User: How does this antibody Fv sit on the SRCR domain of human neurotrypsin?

Target: IRLAGGSSVHEGRVELYHAGQWGTVCDDQWDDADAEVICRQLGLSGIAKAWHQAYFGEGSGPVMLDEVRCTGNELSIEQCPKSSWGEHNCGHKEDAGVSCTP

Starting design: VH: EVQLVESGGGLVQPGGSLRLSCAASGFTIKYEWMNWVRQAPGKGLEWVGEIRPNPGSDTTHYAESVKGRFTISRDDSKNSLYLQMNSLKTEDTAVYYCARLRVRRIKGNDDLYYKAPWGQGTTVTVSS VL: DIVMTQTPLSLSVTPGQPASISCKSSQSLLENGVYNYLNWVLQKPGQSPQRLIYEGSKRASGVPDRFSGSGSGTDFTLKISRVEAEDVGVYYCMQDKEDITFGQGTKLEIK

Predicted complex (target, then binder):
């Protein structure tokens, strides 16, 4: 997992490494609870904010996940309800992002 | 209720300047891709440009026909979008709409973003 | 810029009959094999435009199910299964894959 396209290491487009590739997450149903899990997974803490519509720029490669529905208490995105890997109806203008507070 | 209301249209001579305003209510304009679209009398719709929210500063894009002459900006404190039009030409005569043109799905509020509102339009006439 | 070409440019339809409008783009509007950047917009007489269809085939909120969109890539179709009097106006296809462009419009009238 990594953040890309942000002005600092605490924010960016969420990118996931899966099956030998980096890819993005679709912003469908993406919210602050999802952002909190991402920030926790990266070792960043504080208030988390979800971003939509490629706020941090459009990624490349595949869209890896869609409809991520974390409760906010998970340790990693893999524990959250979500689509199967690679199942989506999204383009990169819908790439999800986060802002984490250091 | 989601609304966009344009203002600032009027009659102006070629070479003149005019500033259009678009007041948004029912959503926060800062977080949305916003557009200006115009329609010349008896003609179809023509995209003028967009402003996208971006960390640091916003990103703007313009149709070739207005690039260098028009500037889109946003005032977050007034929840308002602006179109500064300089070096106006007679072919700029049109009704100008502000619009949120992209649709996205969010938890618990699909109707807000599916509506993709357009304003009522404001008329700009460029004539000697 | 992506050029959007609509046919026909004018349609006169008896109430209750179907209508069909074609839109062709100069470049593919498909991304990732699944997402089409194609929208249909209606401008009724004296009104601002309103969205009917997004992502090629999905109806916007409040749009009657007699409206349907189909197609992918470069060829798209808007169908109205039974035209009603309130359907009069000008229909535009619009792409949002790049800098937005519109088709020329199709004027729908009732016979």
């Amino acid at each position: 997992i990594r953040l890309a396209g942000g002005s600092s290491v605490h924010e960016g487009r969420v990118e996931l490494y899966h099956a030998g590739q980096w890819g993005t997450v679709c912003d469908d149903q993406w919210d602050d609870a999802d952002a909190e899990v991402i920030c926790r997974q990266l070792g960043l803490s504080g208030i988390a904010k979800a971003w939509h519509q490629a706020y941090f720029g459009e990624g490349s490669g595949p869209v890896m996940l869609d409809e991520v529905r974390c409760t906010g208490n998970e340790l990693s995105i893999e524990q959250c309800p979500k689509s199967s890997w690679g199942e989506h109806n999204c383009g990169h203008k819908e790439d999800a992002g986060v802002s984490c507070t250091p | 209720e989601v609304q966009l209301v344009e203002s600032g249209g009027g009659l102006v001579q070629p070479g003149g300047s005019l500033r259009l305003s678009c007041a948004a209510s029912g959503f926060t304009i800062k977080y949305e891709w916003m557009n200006w679209v115009r329609q010349a009398p008896g003609k179809g719709l023509e995209w003028v440009g967009e402003i996208r929210p971006n960390p640091g500063s916003d990103t703007t894009h313009y149709a070739e026909s207005v690039k260098g002459r028009f500037t889109i900006s946003r005032d977050d404190s007034k929840n308002s979008l602006y179109l500064q039009m300089n070096s106006l030409k007679t072919e700029d005569t049109a009704v100008y709409y502000c619009a949120r043109l992209r649709v996205r799905r969010i938890k618990g509020n699909d109707d807000l973003y599916y509506k993709a509102p357009w304003g009522q339009g404001t008329t700009v006439t460029v004539s000697s | 810029d992506i050029v959007m070409t609509q046919t026909p440019l004018s349609l006169s339809v008896t109430p209750g009959q179907p209508a069909s409008i074609s839109c062709k783009s100069s470049q593919s509007l498909l991304e990732n094999g699944v997402y089409n950047y194609l929208n249909w917009v209606l401008q009724k007489p004296g009104q601002s435009p309103q969205r009917l269809i997004y992502e090629g085939s999905k109806r916007a909120s409040g749009v009657p199910d007699r409206f349907s969109g189909s197609g992918s890539g470069t060829d798209f179709t808007l169908k109205i299964s039974r035209v009603e009097a309130e359907d009069v106006g000008v229909y535009y296809c619009m792409q949002d894959k790049e800098d937005i462009t519109f088709g020329q419009g199709t004027k729908l009238e009732i016979k």

Reply: The structures are models, and every outcome is predicted from them, not measured. Numbering is sequential along each chain; binder residues carry VH or VL, and unlabelled residues are the target's.

VH Tyr31, Trp33, Pro53 and Pro55 cover the target's stretch from Trp51 to Phe56. In CDR-H3, VH Arg105 and Lys107 form salt bridges with the target's Asp28 and Asp31. CDR-L1 lies along the loop from His88 to Glu94.

User: What does VH W33Q/N54F do?

Reply: VH Trp33 rests against Gln53 and Lys93 and hydrogen-bonds to the Gln53 backbone, while VH Asn54 grazes Tyr55. This mutant is expected to reduce affinity greatly, so the starting design remains the current lead. No reliable pose emerges. Losing the broad indole surface may be responsible, but the edits cannot be separated.

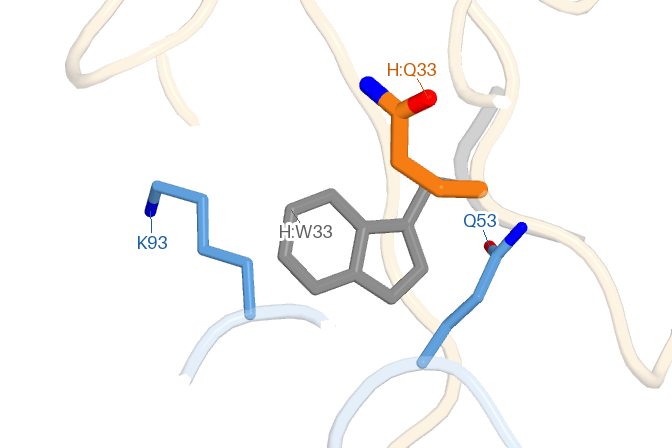
VH W33Q near Gln53 and Lys93, with the old side chain gray, the new one orange and target residues blue. Only one of the repeated predictions is pictured each time, with dashes for its possible hydrogen bonds; a bond that most other predictions lack is treated as absent in the text.

User: And VH N54T/R104K/R105K/L112D?

Reply: VH Asn54 grazes Tyr55, VH Arg104 meets His52 and Gln53, VH Arg105 engages Asp28 and Asn89, and VH Leu112 has no lasting contact. The set is expected to enhance affinity slightly and becomes the current lead. VH Lys105 bridges both Asp28 and Glu94 and bonds backbone to backbone with Gln29, perhaps offsetting two hydrogen bonds to Gln53 lost elsewhere.

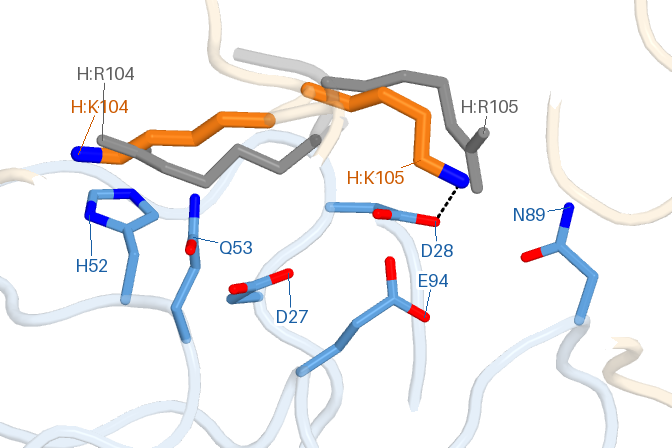
VH R104K/R105K with Asp28, His52, Gln53, Asn89 and Glu94.

User: What about VH R102H/I106L?

Reply: VH Arg102 lies against Lys93, and VH Ile106 brushes Gln29. The pair is expected to enhance affinity and is carried forward. VH His102 makes a backbone hydrogen bond with Gln53, and VH Leu106 settles against His52. Better fit and less positive charge beside Lys93 may both help.

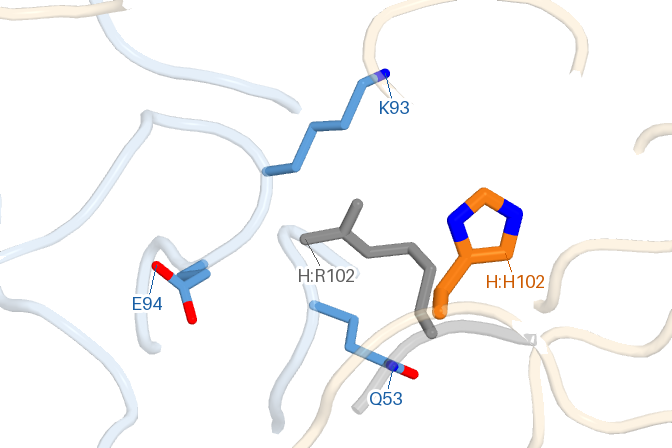
VH R102H with Gln53, Lys93 and Glu94.

User: How does VL Y35F/Y37A fare?

Reply: VL Tyr35 covers Cys90, Gly91 and Glu94; VL Tyr37 leans on Lys93. Affinity is expected to fall sharply, and the binder cannot be placed reliably. Alanine removes a whole ring beside Lys93, plausibly the costlier change.

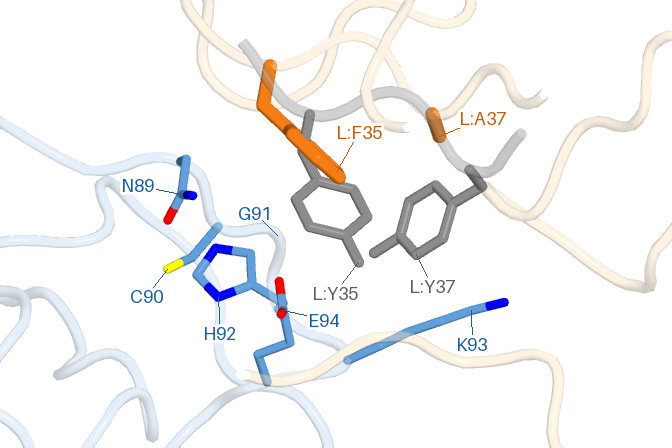
VL Y35F/Y37A beside the loop from Asn89 to Glu94.

User: And VL K97L alone?

Reply: VL Lys97 has a backbone hydrogen bond with Lys93. Affinity is expected to stay about the same, and the current lead stands. Leucine keeps that bond, suggesting that the side chain matters little here.

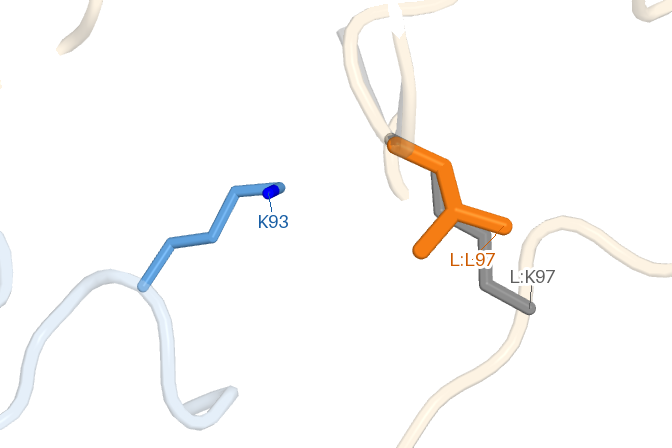
VL K97L beside Lys93.

User: What happens with VH T54Q and VL V34E?

Reply: VH Thr54 skims Tyr55, and VL Val34 sits against His88 and Asn89. The edits are expected to reduce affinity greatly. VL Glu34 hardly reaches those residues, and hydrogen bonds around Gln53 rearrange. A flexible, charged side chain may replace valine's compact packing poorly.

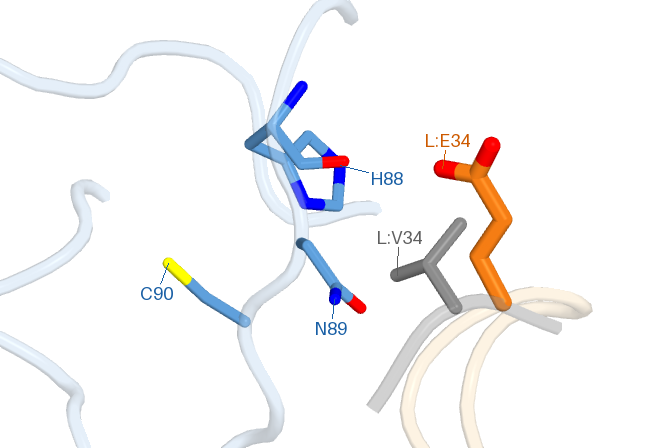
VL V34E with His88, Asn89 and Cys90.

User: What of VH P55V/K104S with VL E31I/Y37S?

Reply: VH Pro55 touches Tyr55 and Phe56, and VH Lys104 touches His52 and Gln53. VL Glu31 bonds to the His92 backbone, and VL Tyr37 meets Lys93. A large reduction in affinity is expected. VH Val55 and VH Ser104 gain hydrogen bonds to Tyr55 and Asp27, but both VL positions largely let go, which probably outweighs those gains.

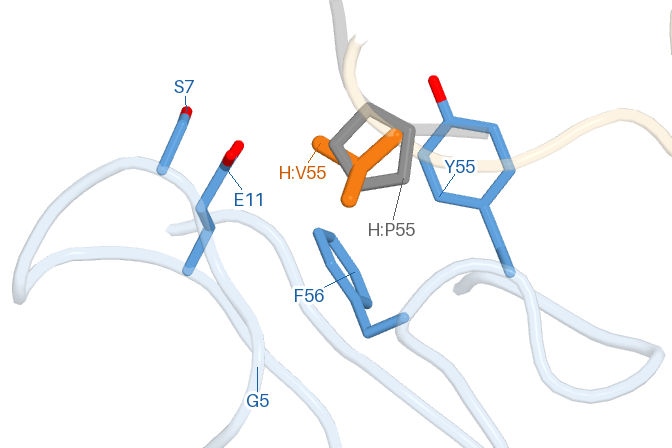
VH P55V with Glu11, Tyr55 and Phe56.

User: And VH V103S with VL Y37W?

Reply: VH Val103 has a backbone hydrogen bond with Gln53; VL Tyr37 rests on Lys93. This mutant is expected to reduce affinity severely. VL Trp37 contacts Gly91 and Lys93, but VH Ser103 loses its bond, and VH Trp33 and VH Arg52 contacts shift. Disturbance around Gln53 may be the cost.

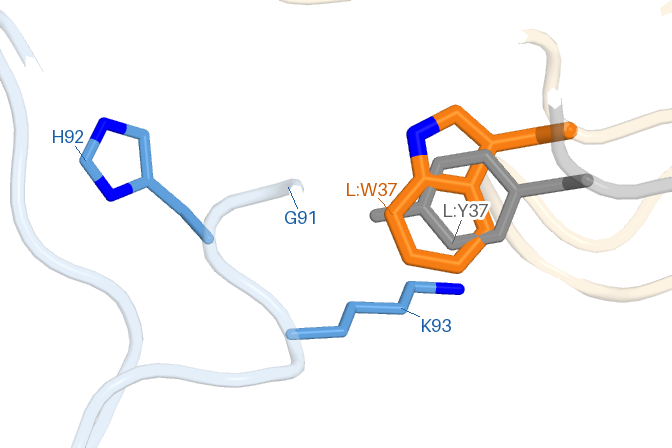
VL Y37W with Gly91, His92 and Lys93.

User: How about VH P53L/T54Q/S57E with VL V34T?

Reply: VH Pro53 and, faintly, VH Thr54 touch Tyr55; VH Ser57 has no stable partner; VL Val34 meets His88 and Asn89. Reduced affinity is expected. VH Leu53 adds contact with Trp51, but VL Thr34 loosens and three backbone hydrogen bonds with Gln53 disappear, possibly the greater effect.

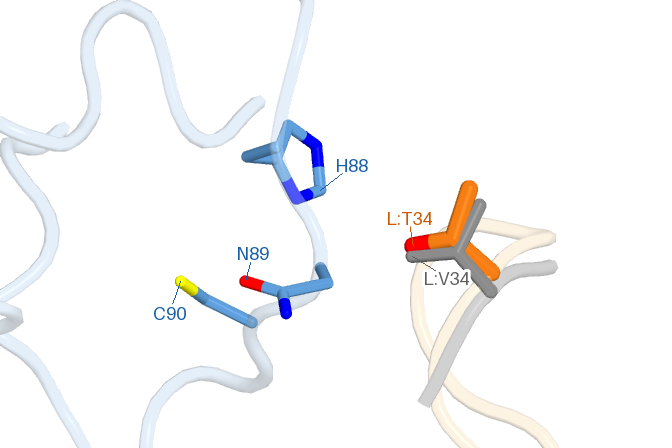
VL V34T with His88, Asn89 and Cys90.

User: What does VL Y35K do?

Reply: VL Tyr35 lies over Cys90, Gly91 and Glu94. The edit is expected to enhance affinity and joins the current lead. Lysine keeps the Cys90 contact and forms a salt bridge with Glu94, which also gains a hydrogen bond from VL Tyr37. Acidic VL Glu55 no longer crowds Glu94 either. The gain belongs to this one edit, probably because it gives that carboxylate a positive partner.

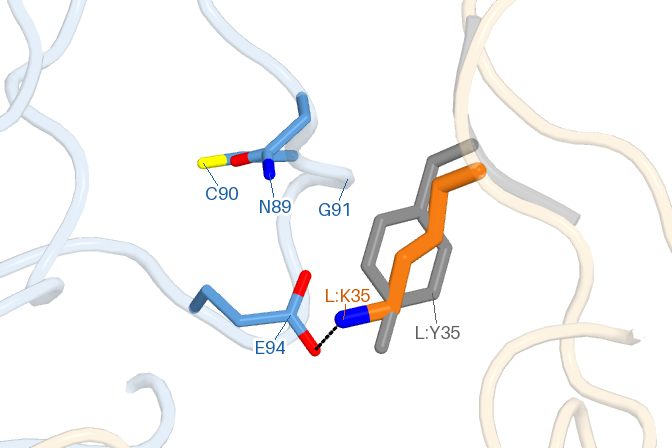
VL Y35K with Asn89, Cys90, Gly91 and Glu94.

User: And VH H102Q/K105S with VL E31Y/Y37Q?

Reply: VH His102 now only grazes Gln53, and VH Lys105 holds Asp28 and Gln29. VL Glu31 contacts Gly91 and His92; VL Tyr37 contacts Lys93 and Glu94. The combination is expected to reduce affinity greatly. With no dependable pose, I can only infer that too many supports go at once.

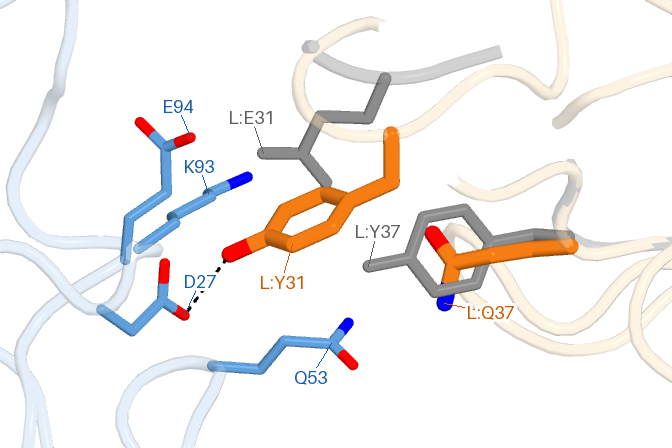
VL E31Y/Y37Q with Asp27, Gln53, Lys93 and Glu94, the old binder overlaid on the new pose.

User: What about VL V34H?

Reply: VL Val34 rests on Asn89. Histidine is expected to reduce affinity. It gains packing and a backbone hydrogen bond at His88, while VL Asn32 loses its own contact there. As with glutamate and threonine, a polar replacement may suit this spot less well than valine.

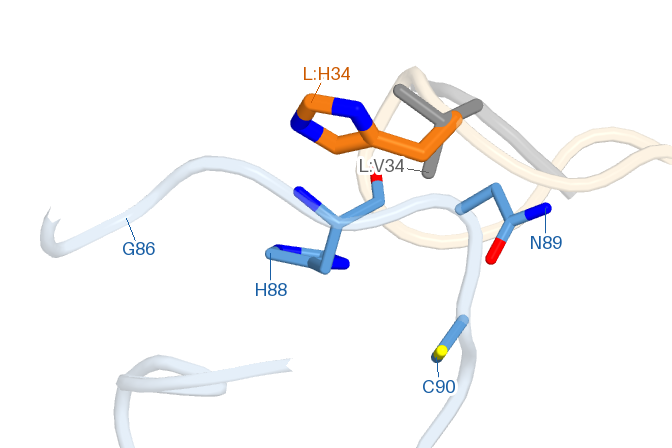
VL V34H with Gly86, His88, Asn89 and Cys90.

User: How do VH Y31W and VL E31N fare?

Reply: VH Tyr31 covers Lys49 and Trp51; VL Glu31 touches Gly91 and bonds to the His92 backbone. Together they are expected to reduce affinity. VH Trp31 keeps only Trp51, VL Asn31 loses the His92 bond, and VL Asn32 releases His88 and Cys90. A looser CDR-L1 is a plausible cause.

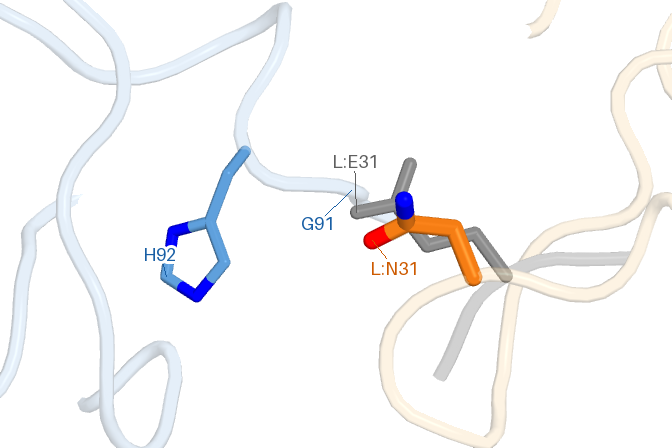
VL E31N with Gly91 and His92.

User: And VH R52V/P55F?

Reply: VH Arg52 bonds to the Gln53 backbone but sits near the like-charged Lys93; VH Pro55 meets Tyr55 and Phe56. Essentially unchanged affinity is expected, and neither edit is kept. VH Phe55 extends to Gly6, Ser7 and Glu11, while VH Val52 loses touch, so gain and loss may cancel.

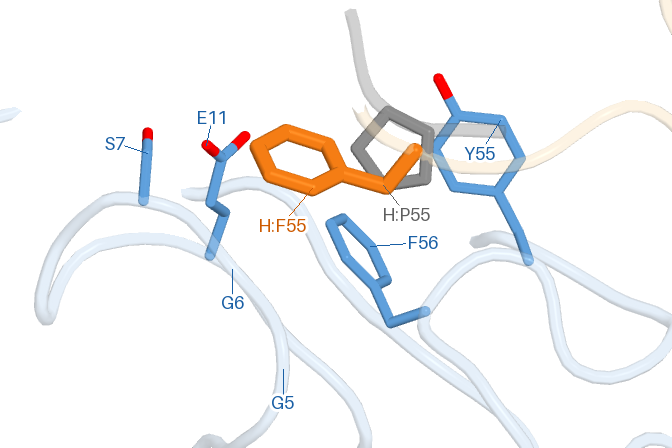
VH P55F with Gly6, Ser7, Glu11, Tyr55 and Phe56.

User: What of VH T54F/L106V with VL E31N/N32S?

Reply: VH Thr54 skims Tyr55, and VH Leu106 touches His52. VL Glu31 and VL Asn32 bond to the backbones of His92 and Cys90. Affinity is expected to drop steeply. VH Val106 retains His52, but both VL hydrogen bonds vanish, perhaps because the shorter side chains cannot reach.

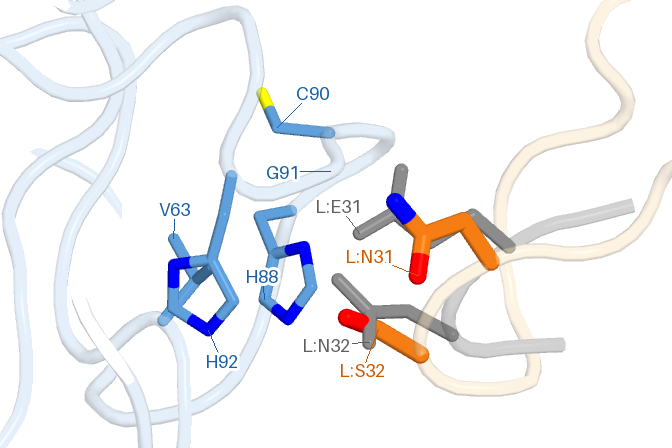
VL E31N/N32S with His88, Cys90, Gly91 and His92.

User: What happens with VH T54F/S57K/K104R/K107R?

Reply: VH Thr54 brushes Tyr55, VH Ser57 lacks a partner, VH Lys104 meets His52 and Gln53, and VH Lys107 pairs with Asp31. This mutant is expected to reduce affinity. VH Arg107 adds an Asp34 salt bridge and several hydrogen bonds, while VH Val103 and VL Tyr37 lose bonds to Gln53 and Glu94. The contacts do not clearly explain the result.

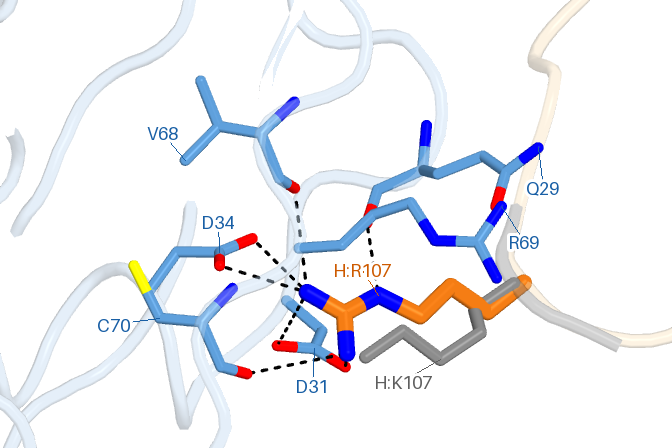
VH K107R with Gln29, Asp31, Asp34 and Arg69.

User: And VL N32Y alone?

Reply: VL Asn32 touches His88 and bonds to the Cys90 backbone. Tyrosine is expected to reduce affinity. It reaches Gly61, Val63 and His92, but the Cys90 bond goes, as do VL Glu31's bond to His92 and VL Tyr37's packing against Lys93. The ring seems to gain contacts at its neighbours' expense.

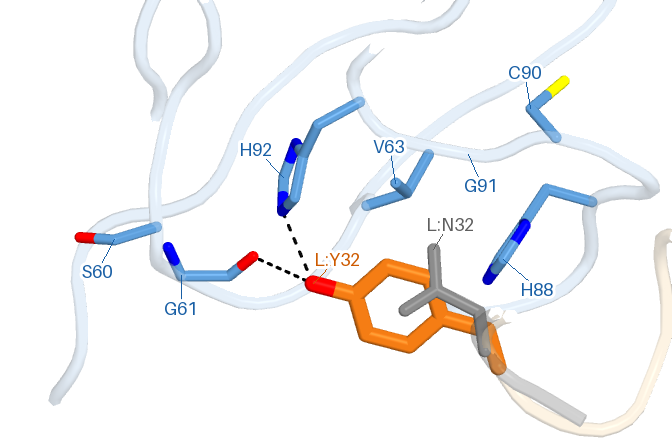
VL N32Y with Gly61, Val63, His88, Cys90 and His92.

User: How about VH K105R/K107R/G108D with VL N32D?

Reply: VH Lys105 holds Asp28 and Gln29, VH Lys107 pairs with Asp31, VH Gly108 makes no lasting contact, and VL Asn32 engages His88 and Cys90. A reduction in affinity is expected. The arginines add salt bridges, but VL Asp32 loses the Cys90 bond, possibly because aspartate lacks asparagine's hydrogen-bond donor.

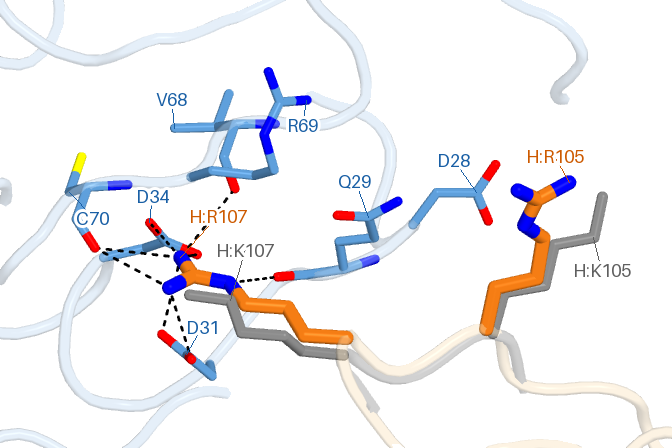
VH K105R/K107R with Asp28, Gln29, Asp31 and Asp34.

User: What does VH K104R/K105R/L106I with VL K35Y do?

Reply: VH Lys104 and VH Leu106 share His52, VH Lys105 holds Asp28 and Gln29, and VL Lys35 pairs with Glu94. Restoring these starting residues is expected to reduce affinity greatly. VH Arg105 turns toward Asn89 and Glu94, VH Ile106 moves to Gln29, and VH Lys107 loses its Asp31 bridge. The shifted CDR-H3 and the missing VL lysine probably both contribute.

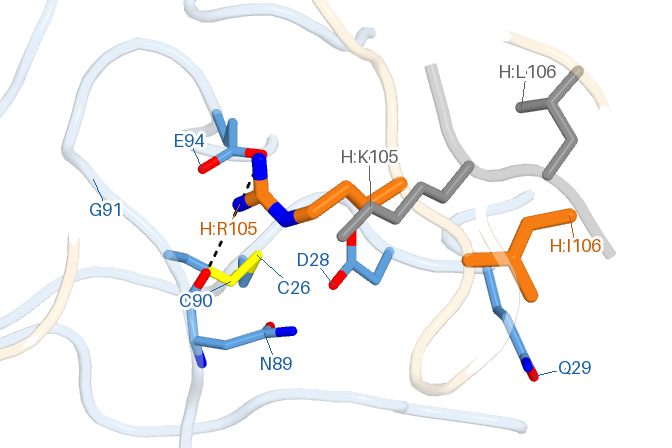
VH K105R/L106I with Asp28, Gln29, Asn89 and Glu94.

User: Which design comes out best overall?

Reply: It is the current lead, carrying VH N54T/R102H/R104K/R105K/I106L/L112D and VL Y35K: VH: EVQLVESGGGLVQPGGSLRLSCAASGFTIKYEWMNWVRQAPGKGLEWVGEIRPTPGSDTTHYAESVKGRFTISRDDSKNSLYLQMNSLKTEDTAVYYCARLHVKKLKGNDDDYYKAPWGQGTTVTVSS VL: DIVMTQTPLSLSVTPGQPASISCKSSQSLLENGVKNYLNWVLQKPGQSPQRLIYEGSKRASGVPDRFSGSGSGTDFTLKISRVEAEDVGVYYCMQDKEDITFGQGTKLEIK

Together these edits are expected to enhance affinity greatly over the start, and the interface is modelled with confidence.

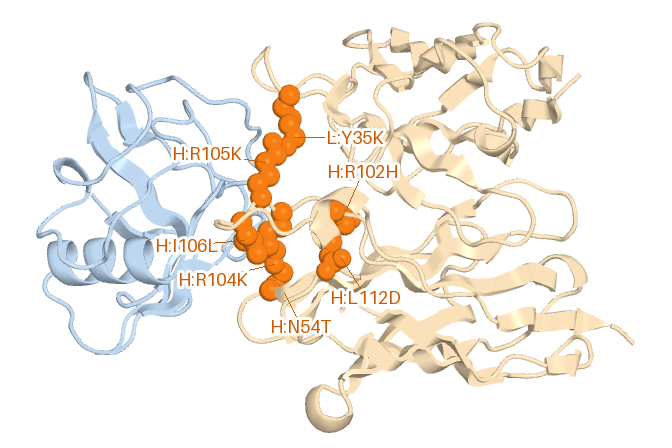
The whole final complex, target pale blue and binder pale orange, with side chains that differ from the start as orange spheres.

User: So what does this target want from a binder?

Reply: Along the loop from His88 to Glu94, the predictions favor a precisely fitted CDR-L1. Single edits support lysine at VL 35 to pair with Glu94, compact valine at VL 34 against Asn89, and asparagine at VL 32 to bond to the Cys90 backbone. VL Glu31, bonding to the His92 backbone, and VL Tyr37, against Lys93, also look worth keeping, though that evidence comes from combined edits.

On the VH side, they favor aromatics at VH 31 and 33 against Trp51 and Gln53, and intact backbone hydrogen bonding with Gln53. VH His102 and VH Leu106 are favored as a pair, with the leucine against His52. Lysines suit VH 104 beside His52, and VH 105 and 107 facing acidic Asp28 and Asp31. VL 97 tolerates leucine.

They disfavor polar replacements at VL 34, and mutants that replace VL Tyr37 or enlarge VH Thr54. They also warn against adding bulk simply to gain contacts: larger rings and arginines often touch more of this target while displacing existing interactions, with no gain in predicted affinity.